# Reshaping a minibinder against a plant tRNase Z

The target is a TRZ1-like tRNase Z from Pentapetalae, possibly a single domain of it. Enzymes of this family trim the 3′ ends of precursor tRNAs.

Target sequence: MSSRARLVLGYVVYSVKQKLKQEYAGLSGREIRDLRLSGVEGRQIFVVAVTNTITVPEIAFTGDTMSDFIADSDNVDVLRAKILILESTFINDTVTVEDAKEYGHTHLSEIVGYADKFQNKAILLIHFSARHKREEIEAAVSALEPPLSGRVFALTQGF

The starting design, a 79-residue minibinder: DDDDDDSSSFTVILSNEGGNPSLTIESDDGETLVFPDEKAAKKAVKKYRKENGIDDDDEVVMTMSLFELAMFLAKYGSQ

Folding the sequences together gives this model.
């Protein structure tokens, strides 16, 4: 059975960038241009490829399917995307972590427990349980400690 | 300030060409962002157009920061 089901409701948006090949690092823009055009021979023009194509994970979104995706080593791009959109349905002890997992949802304390795994510049939390008041959500996020402090934002529109 | 790359902007294009919703995201450098989940992209386009009363033959073009794009996807690209 495919583990893809755990990320079925999620995705990663990538930018595709051109990055100067390491062997040409340190050359000026004029030197790079001259190098690119050094392939001219007679009436034929051969452009030297001076860049590699790389993919950069910009935004990752995880569905509300499983908190265990955080521990899965196959989710590297999710944890290093510049922005991670992460569902955090429960934020306090009115619902236990065990119950949250049983419901297929993520508890804030699980996110805290894996704080060192998140390499994202920002984490946007969404889809909070309606049992939580906006003030409780904002307080819980404001109370986060390093390395999460200042990197986590709650989307509380409609609370 | 100069070390911060938060000035990046993205052009988000929602189209319905031939009745087929599509989402294109381009950086200010002209790079196209790859959105691998076509199903989620189509849903986001449909939801946005429905909520905003956009005619089927109209294209929507928006300019967003990376964070605004993340919020857009959080609102329209989730299920």
């Amino acid at each position: 059975m495919s583990s893809r089901a755990r990320l079925v409701l999620g995705y990663v948006v990538y930018s595709v960038k051109q990055k100067l090949k390491q062997e040409y690092a340190g050359l000026s823009g004029r030197e790079i241009r001259d190098l690119r055009l050094s392939g001219v021979e007679g009436r034929q023009i051969f452009v030297v490829a001076v860049t590699n194509t790389i993919t950069v994970p910009e935004i990752a979104f995880t569905g509300d399917t499983m908190s265990d995706f955080i521990a899965d080593s196959d989710n590297v791009d999710v944890l290093r995307a510049k922005i991670l959109i992460l569902e955090s349905t429960f934020i306090n002890d009115t619902v236990t972590v065990e119950d949250a997992k049983e419901y297929g949802h993520t508890h804030l304390s699980e996110i805290v427990g894996y704080a060192d795994k998140f390499q994202n510049k920002a984490i946007l939390l969404i889809h909070f349980s309606a049992r939580h008041k906006r003030e409780e959500i904002e307080a819980a996020v404001s109370a986060l400690e390093p390395p999460l402090s200042g990197r986590v934002f709650a989307l509380t529109q409609g609370f | 300030d100069d070390d911060d790359d938060d000035s990046s902007s993205f052009t988000v294009i929602l189209s319905n060409e031939g009745g087929n919703p599509s989402l294109t995201i381009e950086s200010d450098d002209g790079e196209t962002l790859v959105f691998p989940d076509e199903k989620a992209a189509k849903k986001a386009v449909k939801k946005y157009r429905k909520e905003n009363g956009i005619d089927d033959d109209d294209e929507v073009v928006m300019t967003m920061s990376l964070f605004e794009l993340a919020m857009f996807l959080a609102k329209y690209g989730s299920q």

The site is a largely hydrophobic surface of beta strands, bordered by charged residues. The binder's third strand lies along the target's Tyr11 to Lys17, while its third helix covers the target's Ile59, Ile83, Ile85 and Phe153.

All structures and binding effects here are model predictions, not experimental findings. Each round mutates the parent sequence, meaning the best design so far, and is judged against it. Mutated residues always belong to the binder, and the partners they touch to the target.

## Round 1

Aspartate 37 to glutamine alters a loop residue resting on the target's Tyr11, and alanine 74 to serine alters a helix residue against Ile85. The pair is predicted to diminish binding and is dropped. No reliable pose emerges, although a hydroxyl at 74 plausibly suits its oily surroundings poorly.

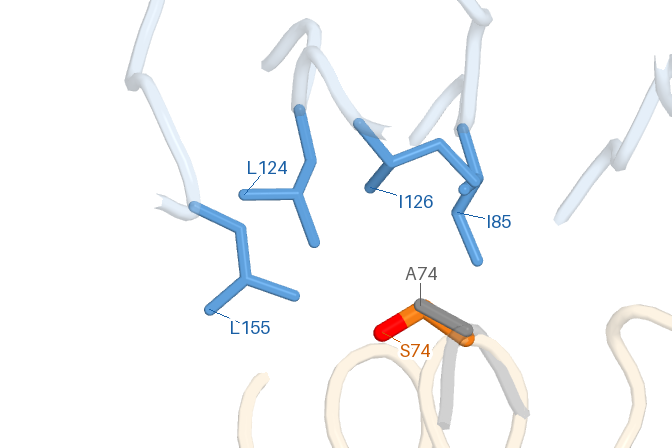
Alanine 74 to serine, with the old side chain gray, the new one orange, and the target's Ile85, Leu124, Ile126 and Leu155 blue. Dashes in these pictures mark polar contacts in a single prediction; the text follows the consensus of the predictions, so the two can differ.

## Round 2

Phenylalanine 67 to arginine replaces a ring lying on the target's Ile83 and Phe153, while alanine 74 to valine enlarges the residue facing Ile85. These are predicted to be highly damaging, and the parent stays. The model cannot place the binder with confidence; burying a charge or crowding the helix could be responsible.

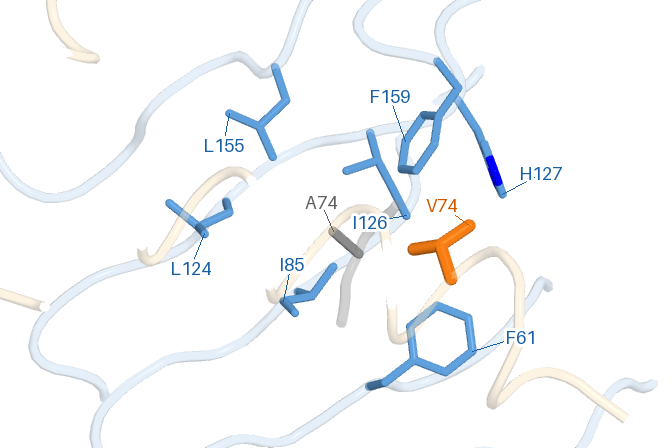
Alanine 74 to valine among the target's Phe61, Ile85, Leu124 and Ile126.

## Round 3

Glutamate 31 to serine shortens a strand residue touching the target's Lys17. Leucine 66 to arginine changes a helix residue against Ile59, Lys82 and Ile83. Together they are predicted to boost binding, and both enter the parent sequence.

Arg66 forms a salt bridge with the target's Glu58 and still packs on Lys82 and Ile83, despite the lysine's like charge. Arginine seems suited to this border, offering both a hydrocarbon stem and a charged tip. Ser31 touches the target's Ser15, and the binder's Thr32 gains a backbone hydrogen bond with Val16, so the credit may be shared.

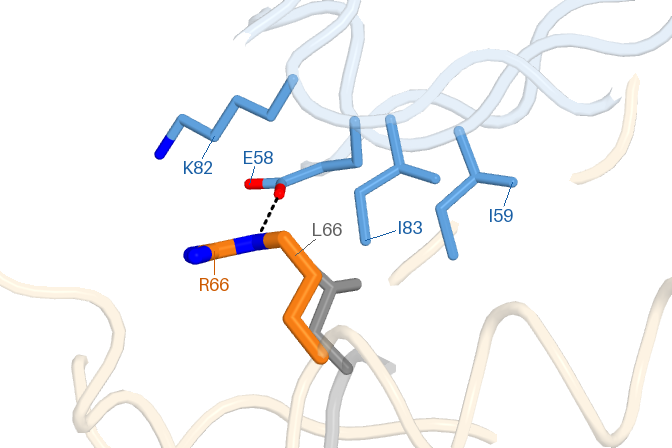
Leucine 66 to arginine beside the target's Glu58, Ile59, Lys82 and Ile83.

## Round 4

Arginine 66 to glutamine removes the charge paired with the target's Glu58, and phenylalanine 67 to arginine replaces the ring on Phe153. Binding is predicted to diminish sharply, so neither is kept. The pose is again uncertain. Both designs with Arg67 have fared badly, suggesting that this hydrophobic spot resists charge.

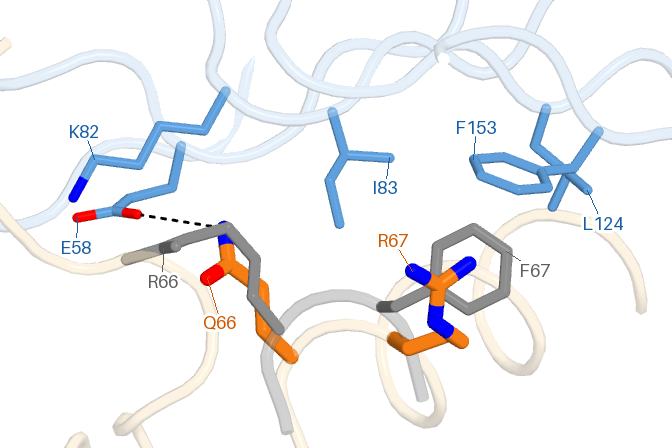
Arginine 66 to glutamine and phenylalanine 67 to arginine near the target's Glu58, Ile83 and Phe153.

## Round 5

Leucine 33 to isoleucine reshapes a strand residue on the target's Val13 and Ser15; phenylalanine 35 to tyrosine adds a hydroxyl to a ring on Tyr11 and Val13. The combination is predicted to be damaging and is set aside. Tyr35 keeps its packing and hydrogen-bonds to Tyr11, but Ile33 loses Val13. The new bond may not repay the lost hydrophobic contact.

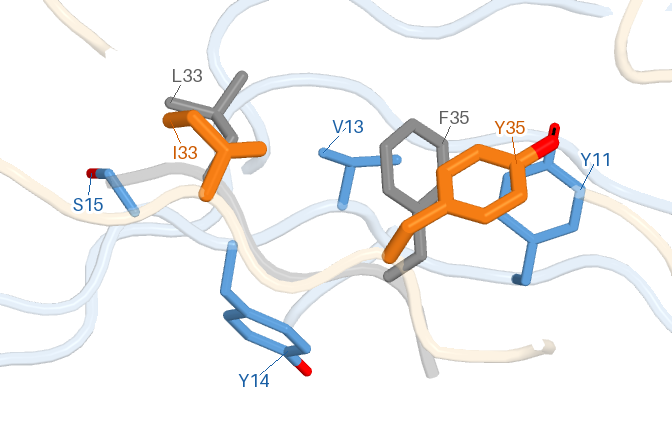
Leucine 33 to isoleucine and phenylalanine 35 to tyrosine against the target's Tyr11, Val13 and Ser15.

## Round 6

Phenylalanine 67 to methionine changes the residue on the target's Phe153. Glycine 77 to alanine adds a methyl where the backbone hydrogen-bonds to Tyr11. This pair is predicted to be advantageous and is carried forward.

Met67 reaches Ile83, Leu124 and Phe153, probably because a flexible chain follows this surface better than a rigid ring. Ala77 only grazes Tyr11, though alanine generally steadies helices. The binder's Asp5 also gains a salt bridge with the target's Lys82.

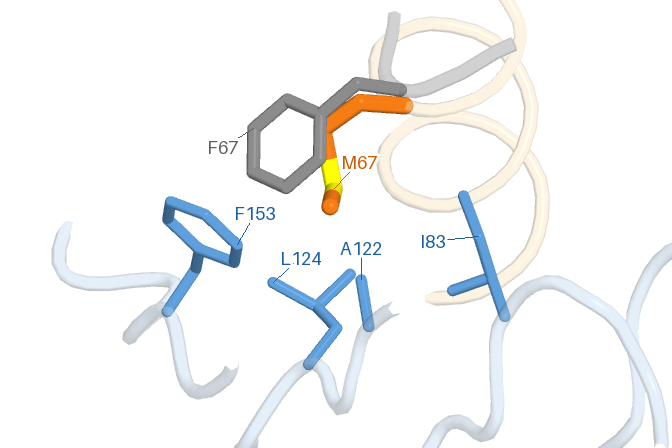
Phenylalanine 67 to methionine among the target's Ile83, Leu124 and Phe153.

## Round 7

Leucine 33, touching the target's Val13, Ser15 and Glu58, changes to methionine, and leucine 73, on Ile59, to histidine. The result is predicted to diminish binding greatly, leaving the parent in place. Met33 keeps those contacts and adds Tyr14, whereas His73 leaves Ile59 for Tyr11. Trading a hydrophobic contact for a polar ring is the likelier cost.

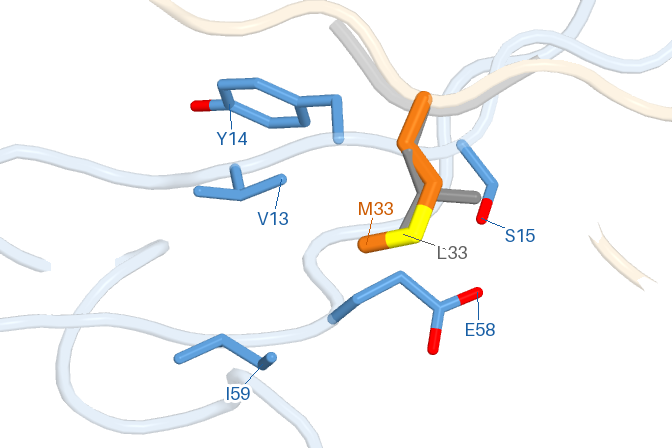
Leucine 33 to methionine beside the target's Val13, Tyr14, Ser15 and Glu58.

## Round 8

Alanine 74 to methionine lengthens the residue on the target's Ile85. Serine 78 to threonine alters a loop residue that hydrogen-bonds to Tyr11 and touches Phe61. They are predicted to be damaging and are discarded.

Met74 extends to Ile126 and Leu155, but Thr78 loses the hydrogen bond, and the binder's Met67 and Ala70 slip off Phe153 and Ile85 respectively. Added bulk may unseat the helix.

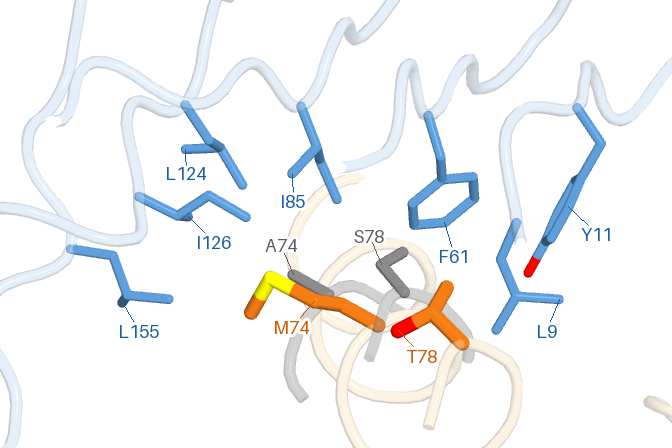
Alanine 74 to methionine and serine 78 to threonine near the target's Tyr11, Phe61, Ile85 and Ile126.

## Round 9

Valine 34 to tyrosine changes a residue that touches the target's Val16 and pairs with the backbone of Tyr14. Arginine 66 to alanine truncates the partner of Glu58. Binding is predicted to diminish steeply, and the parent stands. Tyr34 keeps the backbone bond but loses Val16. Ala66 forms no salt bridge and scarcely reaches Ile59 or Ile83, probably the greater loss.

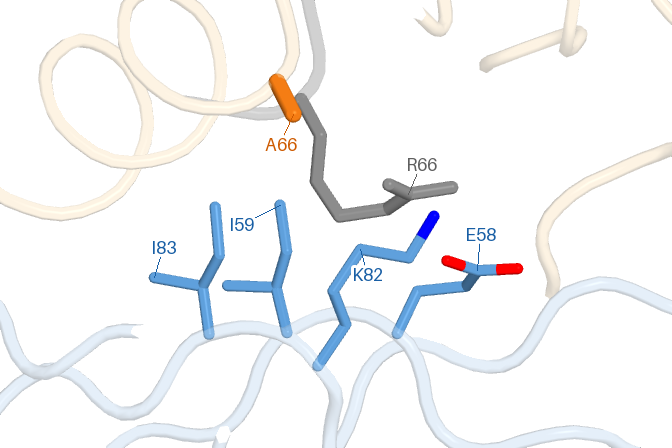
Arginine 66 to alanine facing the target's Glu58, Ile59, Lys82 and Ile83.

## Round 10

Valine 34 to tyrosine, beside the target's Tyr14 and Val16, now comes with serine 8 to lysine, lysine 43 to arginine and aspartate 55 to proline, all at positions without stable target contacts. The set is predicted to boost binding and becomes the parent sequence.

Tyr34 keeps both of valine's contacts, Lys8 brushes the target's Glu58, and Arg43 and Pro55 make no lasting contact. The binder's Phe10 gains Glu58 and its Pro36 gains Tyr11. These modest shifts do not clearly explain the gain, but Tyr34's acceptance here points to Ala66 as the problem in round 9.

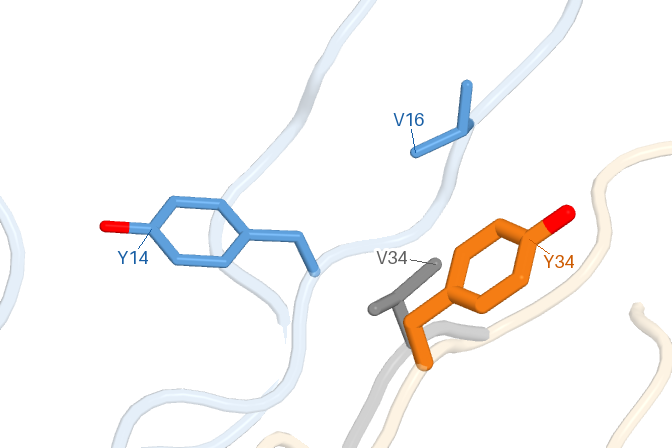
Valine 34 to tyrosine beside the target's Tyr14 and Val16.

## Round 11

Phenylalanine 10 to tyrosine, leucine 33 to histidine and arginine 66 to tyrosine all alter residues touching the target's Glu58; glutamine 79 to leucine alters one with no steady partner. The set is predicted to be severely damaging and is rejected.

Tyr10 loses contact, His33 loses Val13, and Leu79 finds Phe61 and His127. Tyr66 packs extensively and hydrogen-bonds to Glu58, but a neutral hydroxyl may be a poor substitute for the salt bridge.

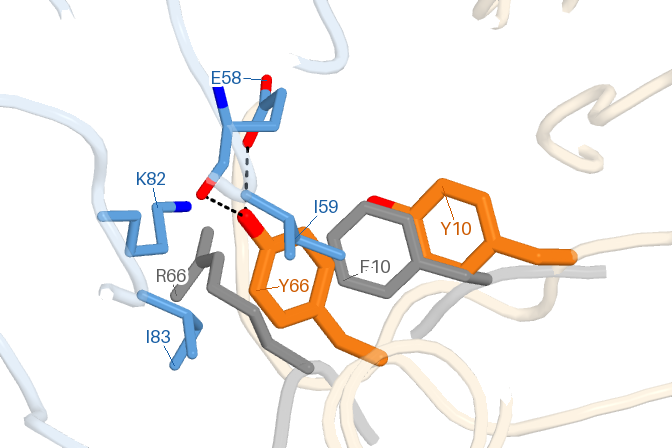
Arginine 66 to tyrosine and phenylalanine 10 to tyrosine around the target's Glu58, Ile59, Lys82 and Ile83.

## Round 12

Tyrosine 34 to arginine changes the residue along the target's Tyr14 and Val16, and alanine 74 to isoleucine enlarges the one on Ile85. These are predicted to diminish binding and are not retained. Arg34 preserves its contacts and Ile74 adds Ile126, but the binder's Met67 loses Phe153 and its Met71 loses Leu124. As in round 8, bulk at 74 seems to disturb packing further along the helix.

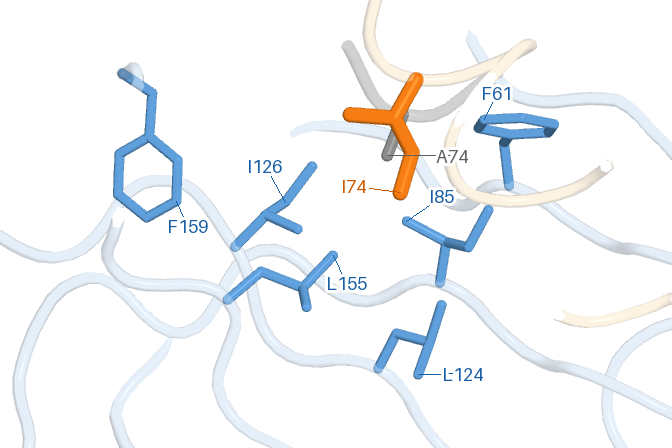
Alanine 74 to isoleucine among the target's Phe61, Ile85, Leu124 and Ile126.

## Round 13

Phenylalanine 35 to isoleucine removes the ring on the target's Tyr11 and Val13. Serine 78 to tryptophan replaces the residue bonded to Tyr11 and touching Phe61. The pair is predicted to be tolerated, with no clear gain, so the parent remains. Ile35 only skims Val13, while Trp78 spreads across Val13, Ile59, Phe61 and Ile85. One ring's gain may offset the other's loss.

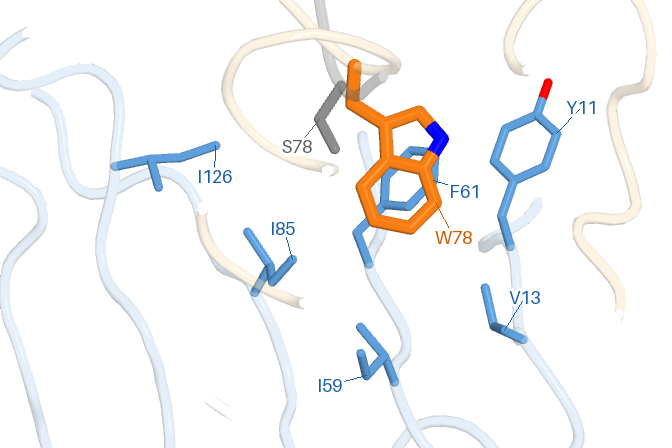
Serine 78 to tryptophan against the target's Val13, Ile59, Phe61 and Ile85.

## Round 14

Proline 36, on the target's Tyr11 and Val12, changes to tyrosine, and methionine 71, on Leu124 and Leu155, to phenylalanine. They are predicted to be very damaging and are dropped. Tyr36 exchanges its packing for a backbone hydrogen bond with Val12. Phe71 keeps its partners, but the binder's Met67 loses Leu124. A looser loop or a crowded helix could explain the decline.

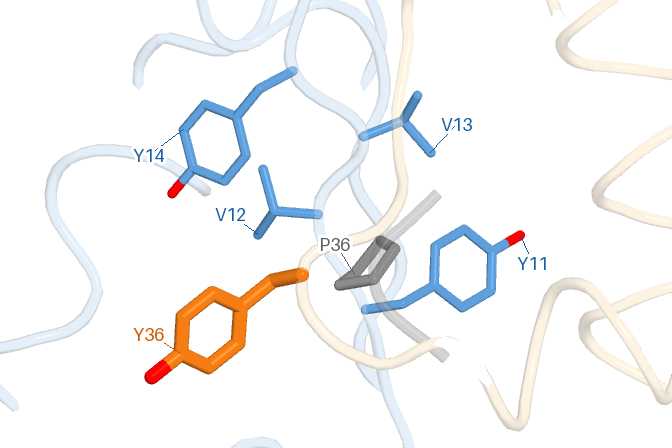
Proline 36 to tyrosine beside the target's Tyr11, Val12 and Val13.

## Round 15

Phenylalanine 10 to leucine shrinks a residue on the target's Glu58, while serine 31 to arginine lengthens one only lightly touching Ser15, Val16 and Lys17. Binding is predicted to stay about level, and the parent is retained.

Arg31 hydrogen-bonds to Ser15 and forms a salt bridge with Glu58, but approaches the positive Lys82. Leu10 loses contact, and the binder's Thr32 loses its backbone bond to Val16. The effects appear to cancel.

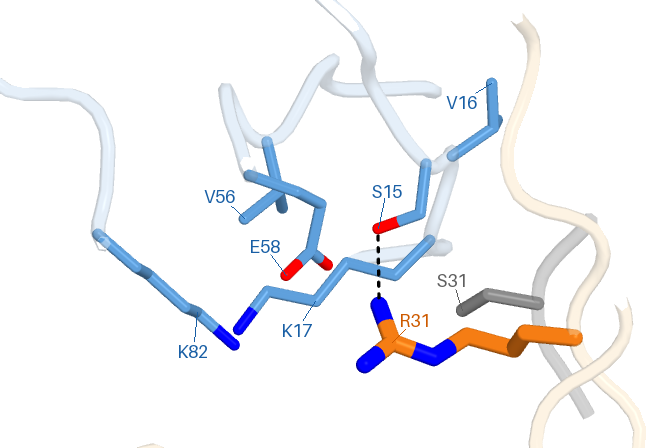
Serine 31 to arginine near the target's Ser15, Glu58 and Lys82.

## Round 16

Aspartate 5 to valine removes a charge paired with the target's Lys82 and Lys121; arginine 66 to lysine swaps the partner of Glu58. This is predicted to diminish binding, and neither is kept. Lys66 reproduces arginine's contacts. Val5 touches Ile83 but cannot form salt bridges, and the binder's Asp6 also loses Lys121, making lost charge pairing the likelier cause.

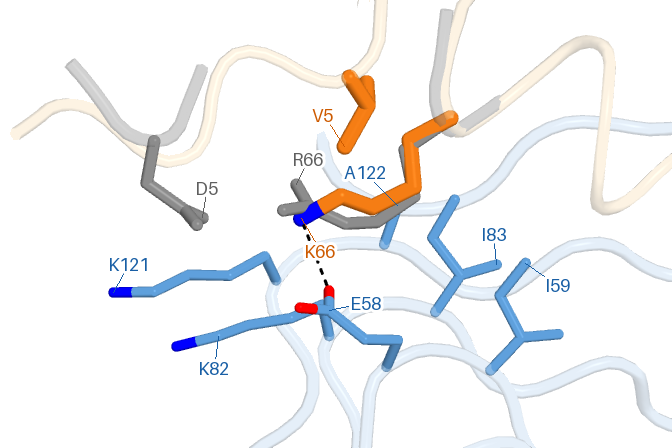
Arginine 66 to lysine and aspartate 5 to valine near the target's Glu58, Lys82, Ile83 and Lys121.

## Round 17

The mutations are phenylalanine 35 to glutamate, on the target's Tyr11 and Val13; aspartate 37 to leucine, without a steady partner; arginine 66 to tryptophan, at Glu58; and methionine 71 to glutamine, on Leu124 and Leu155. Collectively they are predicted to be highly damaging and are discarded. No dependable pose results, perhaps because hydrophobic contacts turn polar just as a salt bridge disappears.

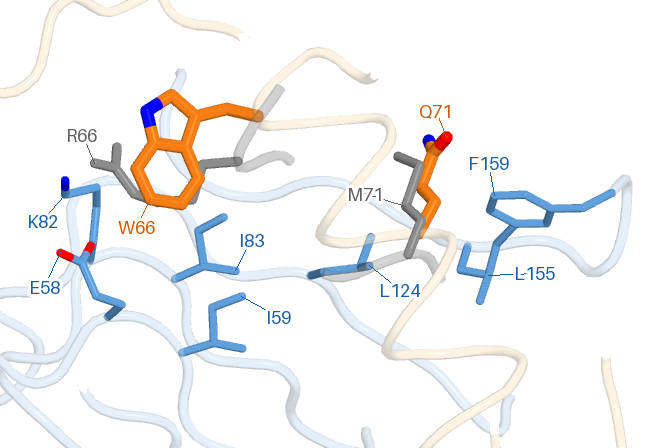
Arginine 66 to tryptophan and methionine 71 to glutamine near the target's Glu58, Ile83, Leu124 and Leu155.

## Round 18

Alanine 70 to tyrosine puts a ring where a methyl meets the target's Ile59, Ile83 and Ile85. Leucine 73 to isoleucine reshapes another residue on Ile59. Binding is predicted to diminish markedly, so the parent holds.

Tyr70 hydrogen-bonds to Glu58 but loses Ile85, Ile73 adds Phe61, and the binder's Arg66 loses Ile59. The ring may be too large, and isoleucine's branching may also fit the helix poorly.

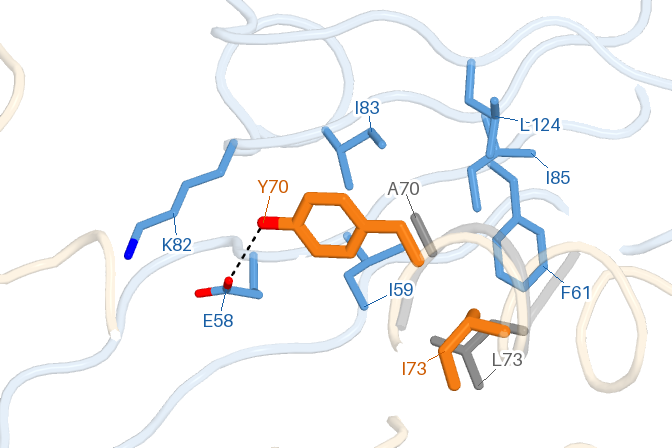
Alanine 70 to tyrosine and leucine 73 to isoleucine over the target's Ile59, Phe61, Ile83 and Ile85.

## Round 19

Aspartate 29 to tyrosine changes a loop residue grazing the target's Lys17, and leucine 73 to threonine shortens the residue on Ile59. The pair is predicted to be strongly damaging and is rejected. Tyr29 finds no stable partner, Thr73 leaves Ile59 for Tyr11 and Ile85, and the binder's Asp5 loses its salt bridges. Every substitution at 73 has accompanied a large decline, suggesting that leucine's shape matters.

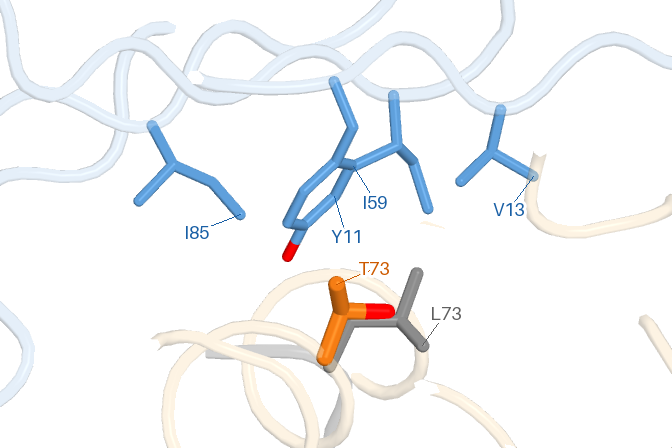
Leucine 73 to threonine near the target's Tyr11, Ile59 and Ile85.

## What the target wants

The best design comes from round 10 and combines the mutations of rounds 3, 6 and 10. It is predicted to bind far better than the start, with a confidently modelled interface.

Final sequence: DDDDDDSKSFTVILSNEGGNPSLTIESDDGSTLYFPDEKAAKRAVKKYRKENGIPDDDEVVMTMSRMELAMFLAKYASQ

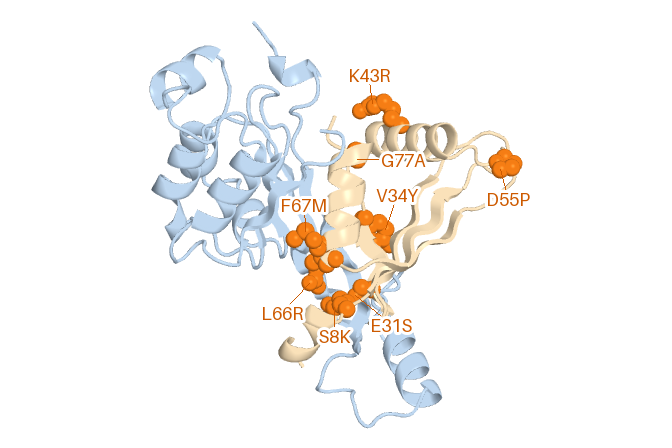
The final complex, with the target pale blue, the binder pale orange and side chains that differ from the start as orange spheres.

The predictions favor a closely seated hydrophobic helix. The binder's Met67 and Met71 supply flexible packing around the target's Leu124, Phe153 and Leu155, its Leu69 and Leu73 cover Ile59, and its small Ala70 and Ala74 sit against Ile85.

Alongside, they favor backbone pairing from binder positions 32 and 34 to the target's Val16 and Tyr14, with Leu33, Phe35 and Pro36 covering the neighboring strand surface. At the rim, they favor a long positive side chain at 66 for the target's Glu58, and acidic residues at 5 and 6 for its Lys82 and Lys121. The binder's Ser78 hydrogen-bonds to Tyr11, although tryptophan there is tolerated alongside Ile35.

Because mutations come in groups, individual effects remain inferences. Still, the predictions argue against charge at 67, larger residues at 70 or 74, replacing Leu73, and neutralizing position 66. A new contact is seldom favored when it costs the packing or charge pairing already in place.